# Notebook: a nanobody on the loop-and-strand face of a glyoxalase

The binder covers a mixed patch of its target, a glyoxalase from Alphaproteobacteria. Greasy side chains from loops and strands lie beside charged ones, and a short stretch of helix borders them. The binder is a nanobody, a single antibody domain that reaches the patch mostly through its three variable loops (CDRs). The effects on binding reported here come from a computed score of the interface, not from an experiment, and the structures are modelled too.

Target sequence: MQFDHIGVVVKTLRRGRDLLGPPLRIRAWTREWEDPVNKVHVQFGHDASGVCYELIAPLGEESPVALALKQKSRILNHVAYLVEDLAAERERLRDAHCLPIAEPNPAVAYGGRPIQFFMSPLSLIIELIEAPGHKHQILPEG

Starting binder, the first reference: QVQLVESGGGLVQPGRSLRLSCAASGYTIKGGWLAWYRQAPGKQRELVASINSNGQTSYADSVKGRFTISRDNGKNTVYLQMNSLKPEDTAVYYCNVIWTDKWGQGTQVTVSS

Co-folded model of the target and the binder:
Amino acid sequence: MQFDHIGVVVKTLRRGRDLLGPPLRIRAWTREWEDPVNKVHVQFGHDASGVCYELIAPLGEESPVALALKQKSRILNHVAYLVEDLAAERERLRDAHCLPIAEPNPAVAYGGRPIQFFMSPLSLIIELIEAPGHKHQILPEG
Amino acid sequence: QVQLVESGGGLVQPGRSLRLSCAASGYTIKGGWLAWYRQAPGKQRELVASINSNGQTSYADSVKGRFTISRDNGKNTVYLQMNSLKPEDTAVYYCNVIWTDKWGQGTQVTVSS
Repeated sequence: MQFDHIGVVVKTLRRGRDLLGPPLRIRAWTREWEDPVNKVHVQFGHDASGVCYELIAPLGEESPVALALKQKSRILNHVAYLVEDLAAERERLRDAHCLPIAEPNPAVAYGGRPIQFFMSPLSLIIELIEAPGHKHQILPEG
Repeated sequence: QVQLVESGGGLVQPGRSLRLSCAASGYTIKGGWLAWYRQAPGKQRELVASINSNGQTSYADSVKGRFTISRDNGKNTVYLQMNSLKPEDTAVYYCNVIWTDKWGQGTQVTVSS
């Protein structure tokens, strides 16, 4: 497994950049992605240590993160890892008592590669992404 | 203002069935992902079953084949059908909106002779 990102729920991507970027010294971001399958807008940036953050804004009222945002709960939302074999890692997570909370879905930010979310026994949400070697493409500062 | 209210718990004999309900108010569950957890005395709260907005479900191994989670978006309610109940199923059962810290107050299920 390779660490990919920490997911952070925000009202809009613009607001997320404006409020999360300065304190974490994230100065440049990927393009914005609209993901109607997962019902979110996403965008990625790296802090000075190379830690990747994913901004996650709801796409519509039926977005799974809409209530989280309204209630200001789980704003620090999940951690995500790149894997070579999602099926094998899913079984390993199940043996560690991490249950899938949805079937795998394609994610536009990973070229349509499958992602899957799991609930850990500590109530930490873990995302696995079957896109080995994926690198986020940061755009020049605008 | 968002409330989740569990009901349907009670005292039952082993082998019997119960249906738990979780009614939501101030929140429309249609797009939400919902879960049932349980907590026995002195134990950590554990995930029992989940259902996403597309109706896909997942279950803990200890309840698979006996419990069924379902949703009725028109009634804004999530259910847990619990069949073939065992003393080990004795716990307070909680409803949760996944992706949030929004929980109900819980409903007690006691399985005893």

Residues are numbered sequentially along each chain. In the starting model, binder W99 (CDR3) sat among target P64, N77, F117 and I125. Binder I98 lay on target I101, while Y27 and V97 lay on L67. Three salt bridges framed the patch: binder K30 with target E62, D61 with R94, and D101 with R74. Binder S58 (CDR2) hydrogen-bonded to the backbone of target P100.

## Round 1: S58→W + W99→H

The substitutions replaced S58, with its hydrogen bond to the P100 backbone, and W99, the aromatic residue among P64, N77, F117 and I125. Under S58→W + W99→H, the interface was predicted to become much weaker, and the reference stayed. The model gave no dependable placement, so no new contacts can be read. Histidine is smaller and more polar than tryptophan, which may suit these greasy neighbors poorly, but W58 could share the blame.

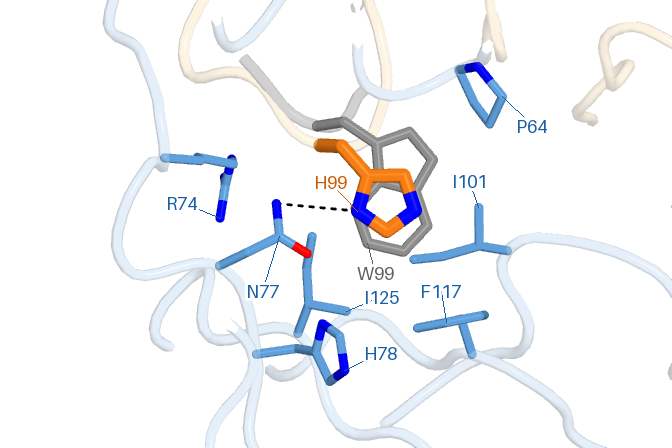
W99→H, with the old side chain in gray, the new one in orange and target residues including P64, N77, F117 and I125 in blue. Only one of the repeated predictions is pictured each time, with dashes for its possible hydrogen bonds; some don't hold up in repeat predictions, and the text doesn't count them.

## Round 2: Y27→F + D101→M

Y27 (CDR1) rested on target L67. D101 (CDR3) touched S73, bonded to it through its own backbone, and formed a salt bridge with R74. Predicted affinity for the target after Y27→F + D101→M: reduced. The reference was kept. F27 still covered L67, and M101 kept the backbone bond to S73 while lying against R74. Methionine carries no charge, so the lost salt bridge is a likely reason.

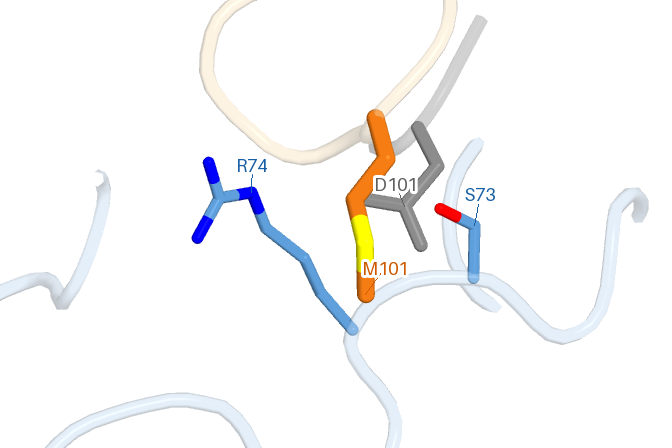
D101→M beside target S73 and R74.

## Round 3: G26→L + S58→M

G26 (CDR1) made slight contact with target K70, and S58 held the P100 backbone. G26→L + S58→M appeared detrimental to binding in the prediction, so neither substitution was carried forward. L26 had no lasting contact. M58 gave up the hydrogen bond but spread over P100, I101, A102 and E103. The contacts do not explain the result: position 58 gained neighbors, yet the design as a whole lost ground.

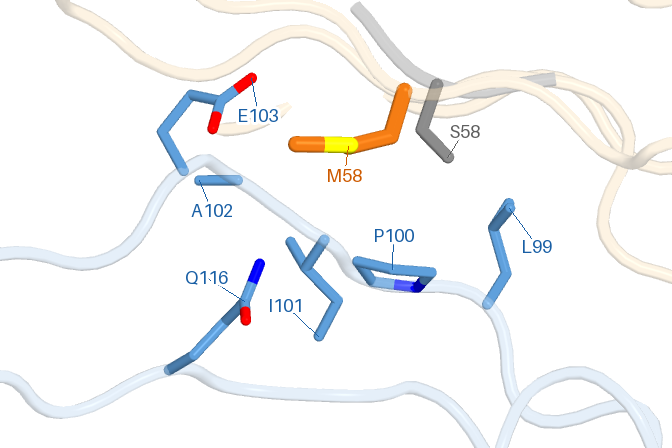
S58→M near target L99, P100, I101, A102 and E103.

## Round 4: G31→A + T100→I

G31 (CDR1) lay at the edge of target E62, S63 and P64. T100 (CDR3) sat on L67 and A68, with its backbone bonded to R74. Under G31→A + T100→I, the interface was expected to become much weaker; the reference held. No trustworthy pose emerged, so the contacts cannot say which change mattered. Isoleucine is bulkier and less polar than threonine, and even alanine adds bulk to a glycine position.

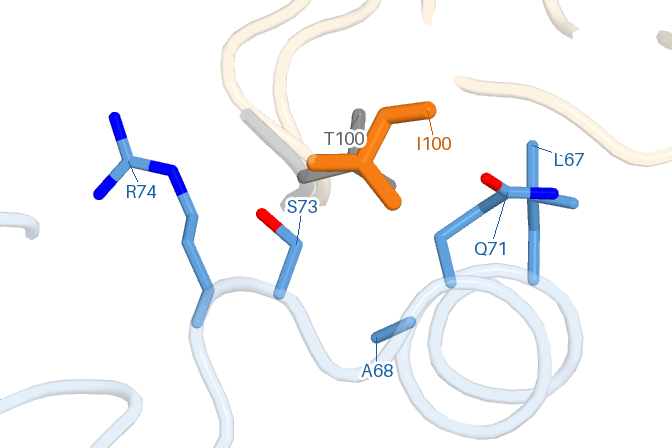
T100→I near target L67, A68, S73 and R74.

## Round 5: S58→V + W99→E

The same two positions as in round 1 changed again: S58, bonded to the P100 backbone, and W99, among P64, N77, F117 and I125. Computed affinity for the target after S58→V + W99→E: greatly reduced. The reference did not change. Again the complex could not be placed reliably. A negative charge is a poor match for the greasy surroundings of position 99, a plausible reason, though V58 came along with it.

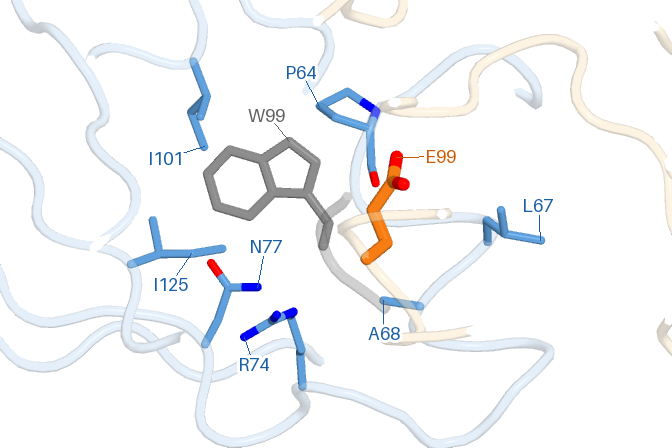
W99→E near target P64, N77 and I125.

## Round 6: K30→H + V97→L

K30 (CDR1) packed against target E62 and paired with its charge. V97 (CDR3) covered L67. K30→H + V97→L appeared detrimental to binding by the model's estimate, and the reference remained. L97 still covered L67, but H30 only grazed E62 and formed no salt bridge. Losing that charge pair is the likelier cause, since the contact at position 97 survived.

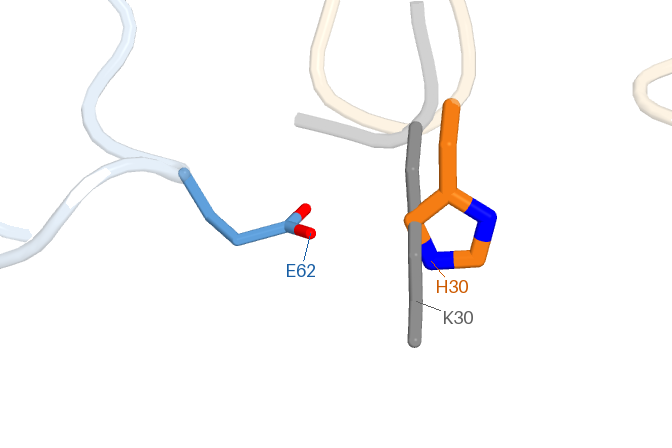
K30→H facing target E62.

## Round 7: T57→K + W99→F

T57 (CDR2) had no lasting contact with the target, while W99 filled its place among P64, N77, F117 and I125. Under T57→K + W99→F, the interface was predicted to become neither stronger nor weaker, so the pair was not adopted. K57 also found no lasting partner. F99 kept P64, F117 and I125 but let go of N77. Phenylalanine is smaller than tryptophan yet still aromatic and greasy, which probably explains why so little changed.

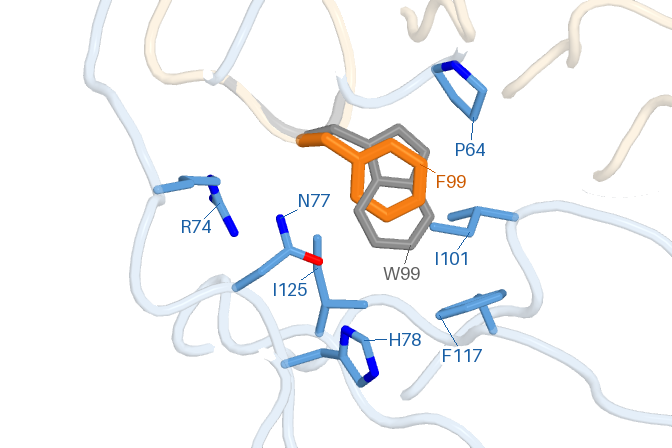
W99→F among target P64, N77, F117 and I125.

## Round 8: W99→F + D101→N

W99→F returned, this time with a change at D101, the partner of target R74 and neighbor of S73. Modelled affinity for the target after W99→F + D101→N: reduced. The reference stood. F99 made the same contacts as in round 7. N101 kept S73, including the backbone bond, but lost the salt bridge. Asparagine is close to aspartate in size but uncharged, so the missing charge is the probable reason.

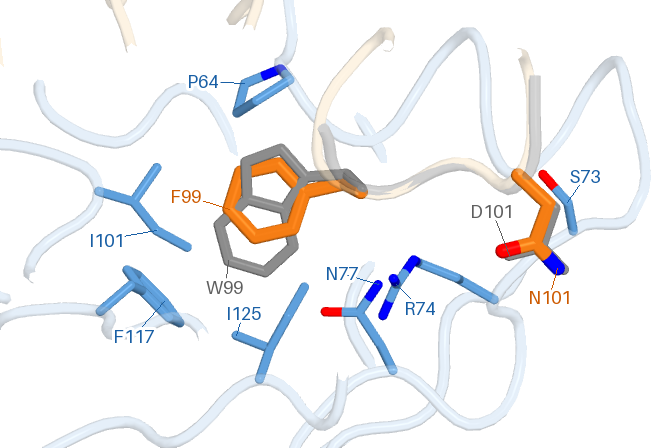
W99→F and D101→N near target P64, S73, R74, F117 and I125.

## Round 9: S50→P + S58→T

S50 (CDR2) made only light contact with target P100 and I101. S58 bonded to the P100 backbone. S50→P + S58→T appeared beneficial to binding in the prediction, and both substitutions were carried into a new reference. P50 settled on L99 and I101. T58 kept the hydrogen bond and also packed on P100. Added nonpolar contact at both positions may account for the gain, but the round cannot divide the credit.

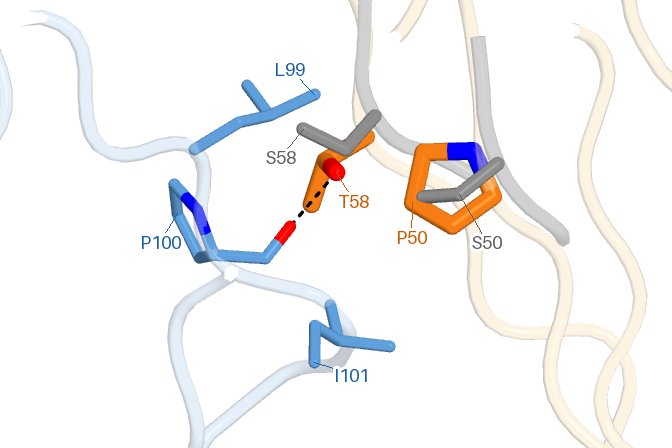
S50→P and S58→T beside target L99, P100 and I101.

## Round 10: G31→V + P50→K

G31 still bordered E62, S63 and P64, and the new P50 lay on L99 and I101. Under G31→V + P50→K, the interface was predicted to become much weaker, so the reference kept P50 and G31. No reliable pose was found. Lysine puts a charge where proline had met greasy side chains, and valine adds bulk at a glycine; either could be responsible.

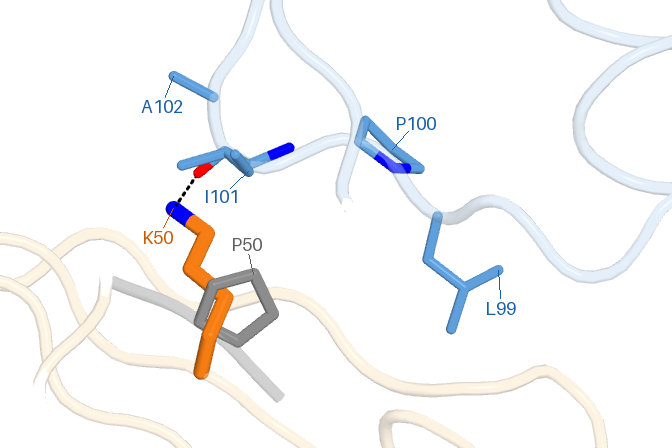
P50→K near target L99, P100, I101 and A102.

## Round 11: I98→R + D101→T

I98 (CDR3) sat on target I101, and D101 held S73 and R74. Expected affinity for the target after I98→R + D101→T: greatly reduced. Neither substitution was kept. The model could not settle the complex. Arginine brings charge to a greasy contact, while threonine removes the charge that had paired with R74, so both changes are suspect.

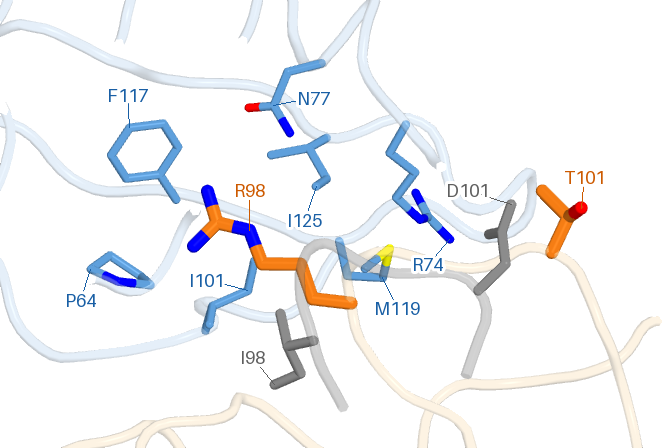
I98→R and D101→T near target R74, I101 and M119.

## Round 12: T58→F + W99→F

T58 bonded to the P100 backbone and packed on that residue, and W99 held P64, N77, F117 and I125. T58→F + W99→F appeared beneficial to binding, as modelled, and the pair joined the reference. F58 lost the hydrogen bond but spread across L99, P100, I101, A102 and E103. F99 kept P64 and I125. Binder N52 (CDR2) gained a hydrogen bond to the I101 backbone. Since W99→F had made little difference in round 7, the broad aromatic contact of F58 may matter more, though no round isolated it.

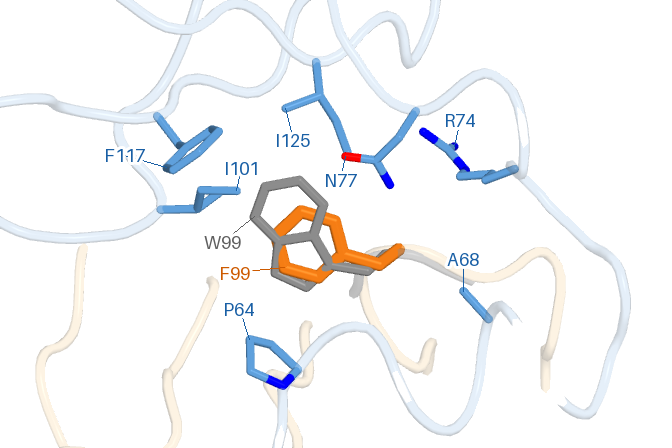
W99→F near target P64, N77, F117 and I125.

## Round 13: K30→V + I98→T

K30 paired with target E62, and I98 covered I101. Under K30→V + I98→T, the interface was predicted to become weaker, leaving the reference unchanged. V30 still touched E62 but without a salt bridge. T98 had only faint contact with P64, I101 and M119, although F99 now reached I101. A lost charge pair and a smaller, more polar residue at 98 both fit the decline.

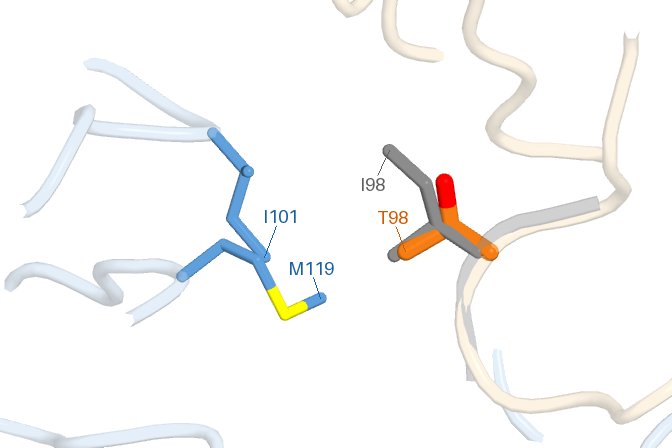
I98→T near target I101 and M119.

## Round 14: K30→Y + Y59→A

K30 again faced E62, while Y59 (CDR2) lightly touched target L99. Predicted affinity for the target after K30→Y + Y59→A: reduced. The reference was retained. Y30 packed on E62, and A59 stayed near L99. Tyrosine offers size but no positive charge, so the lost salt bridge is again the likelier reason.

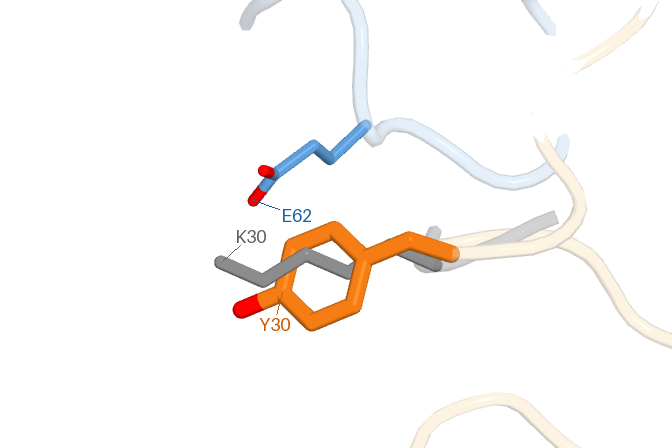
K30→Y facing target E62.

## Round 15: I98→L + F99→Y

I98 lay on target I101, and F99 on P64 and I125. I98→L + F99→Y appeared detrimental to binding in the model, and the reference stayed in place. L98 held I101, and Y99 kept its two contacts while regaining N77. However, the salt bridge between unchanged D101 and R74 disappeared, which may explain the loss better than either new contact does.

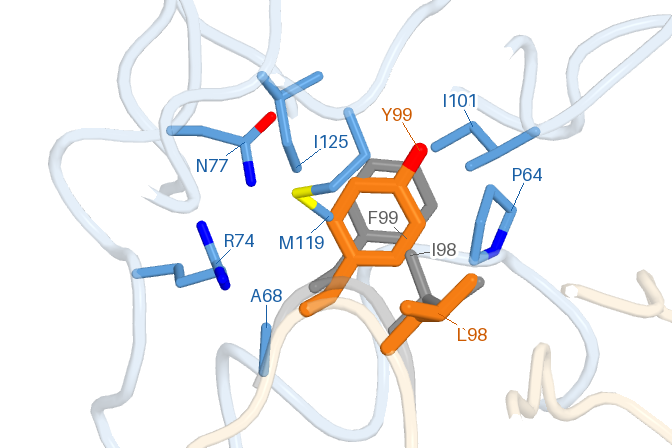
I98→L and F99→Y near target P64, N77, I101 and I125.

## Round 16: F58→S + D101→N

F58 spanned L99 through E103, and D101 held S73 and R74. Under F58→S + D101→N, the interface was predicted to become much weaker, and both substitutions were dropped. S58 regained the bond to the P100 backbone but otherwise packed only on L99, and N52 lost its bond to the I101 backbone. N101 kept S73 without the salt bridge. Lost aromatic surface and lost charge probably both contributed.

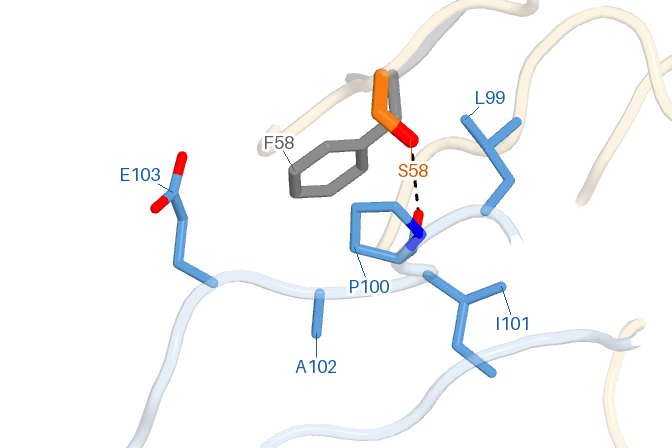
F58→S near target L99, P100, I101, A102 and E103.

## The final reference

The overall best was the round 12 design, which carries S50→P, S58→F and W99→F. Its interface was predicted to be far stronger than that of the starting binder.

Final binder sequence: QVQLVESGGGLVQPGRSLRLSCAASGYTIKGGWLAWYRQAPGKQRELVAPINSNGQTFYADSVKGRFTISRDNGKNTVYLQMNSLKPEDTAVYYCNVIFTDKWGQGTQVTVSS

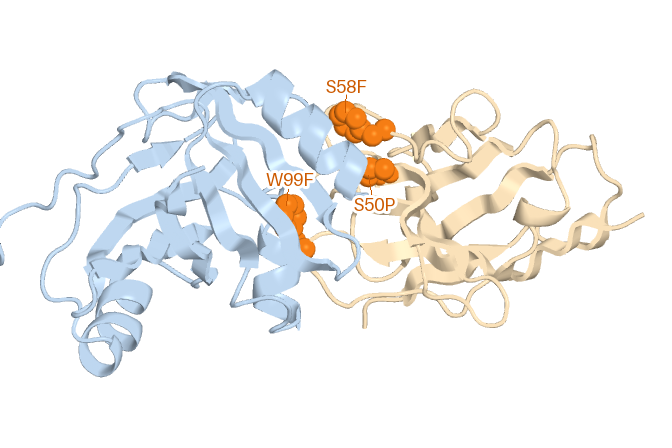
The whole final complex, with the target in pale blue, the binder in pale orange and the side chains that differ from the start as orange spheres.

## What this target wants from a binder

The predictions favor nonpolar cover over the target's L99–E103 loop. Proline at binder position 50 and phenylalanine at 58 belong to the best design, though each arrived with a partner. Size alone does not settle position 58: methionine and tryptophan there came in failed pairs, in the earlier S50 setting.

Position 99 favors a large aromatic residue near target P64 and I125. Tryptophan and phenylalanine looked nearly interchangeable, while the pairs with histidine or glutamate fared far worse. Position 98 favors isoleucine against target I101; threonine, arginine and leucine all came in losing pairs.

Charge matters at the edges. Lysine at 30 suits target E62, and aspartate at 101 suits target R74. Every replacement tried at either position lost ground, always alongside another change.

The predictions advise against charge at positions 50, 98 and 99, and against giving up the charges at 30 and 101. They also urge caution with added bulk at G31, where both trials failed badly but neither isolated the cause.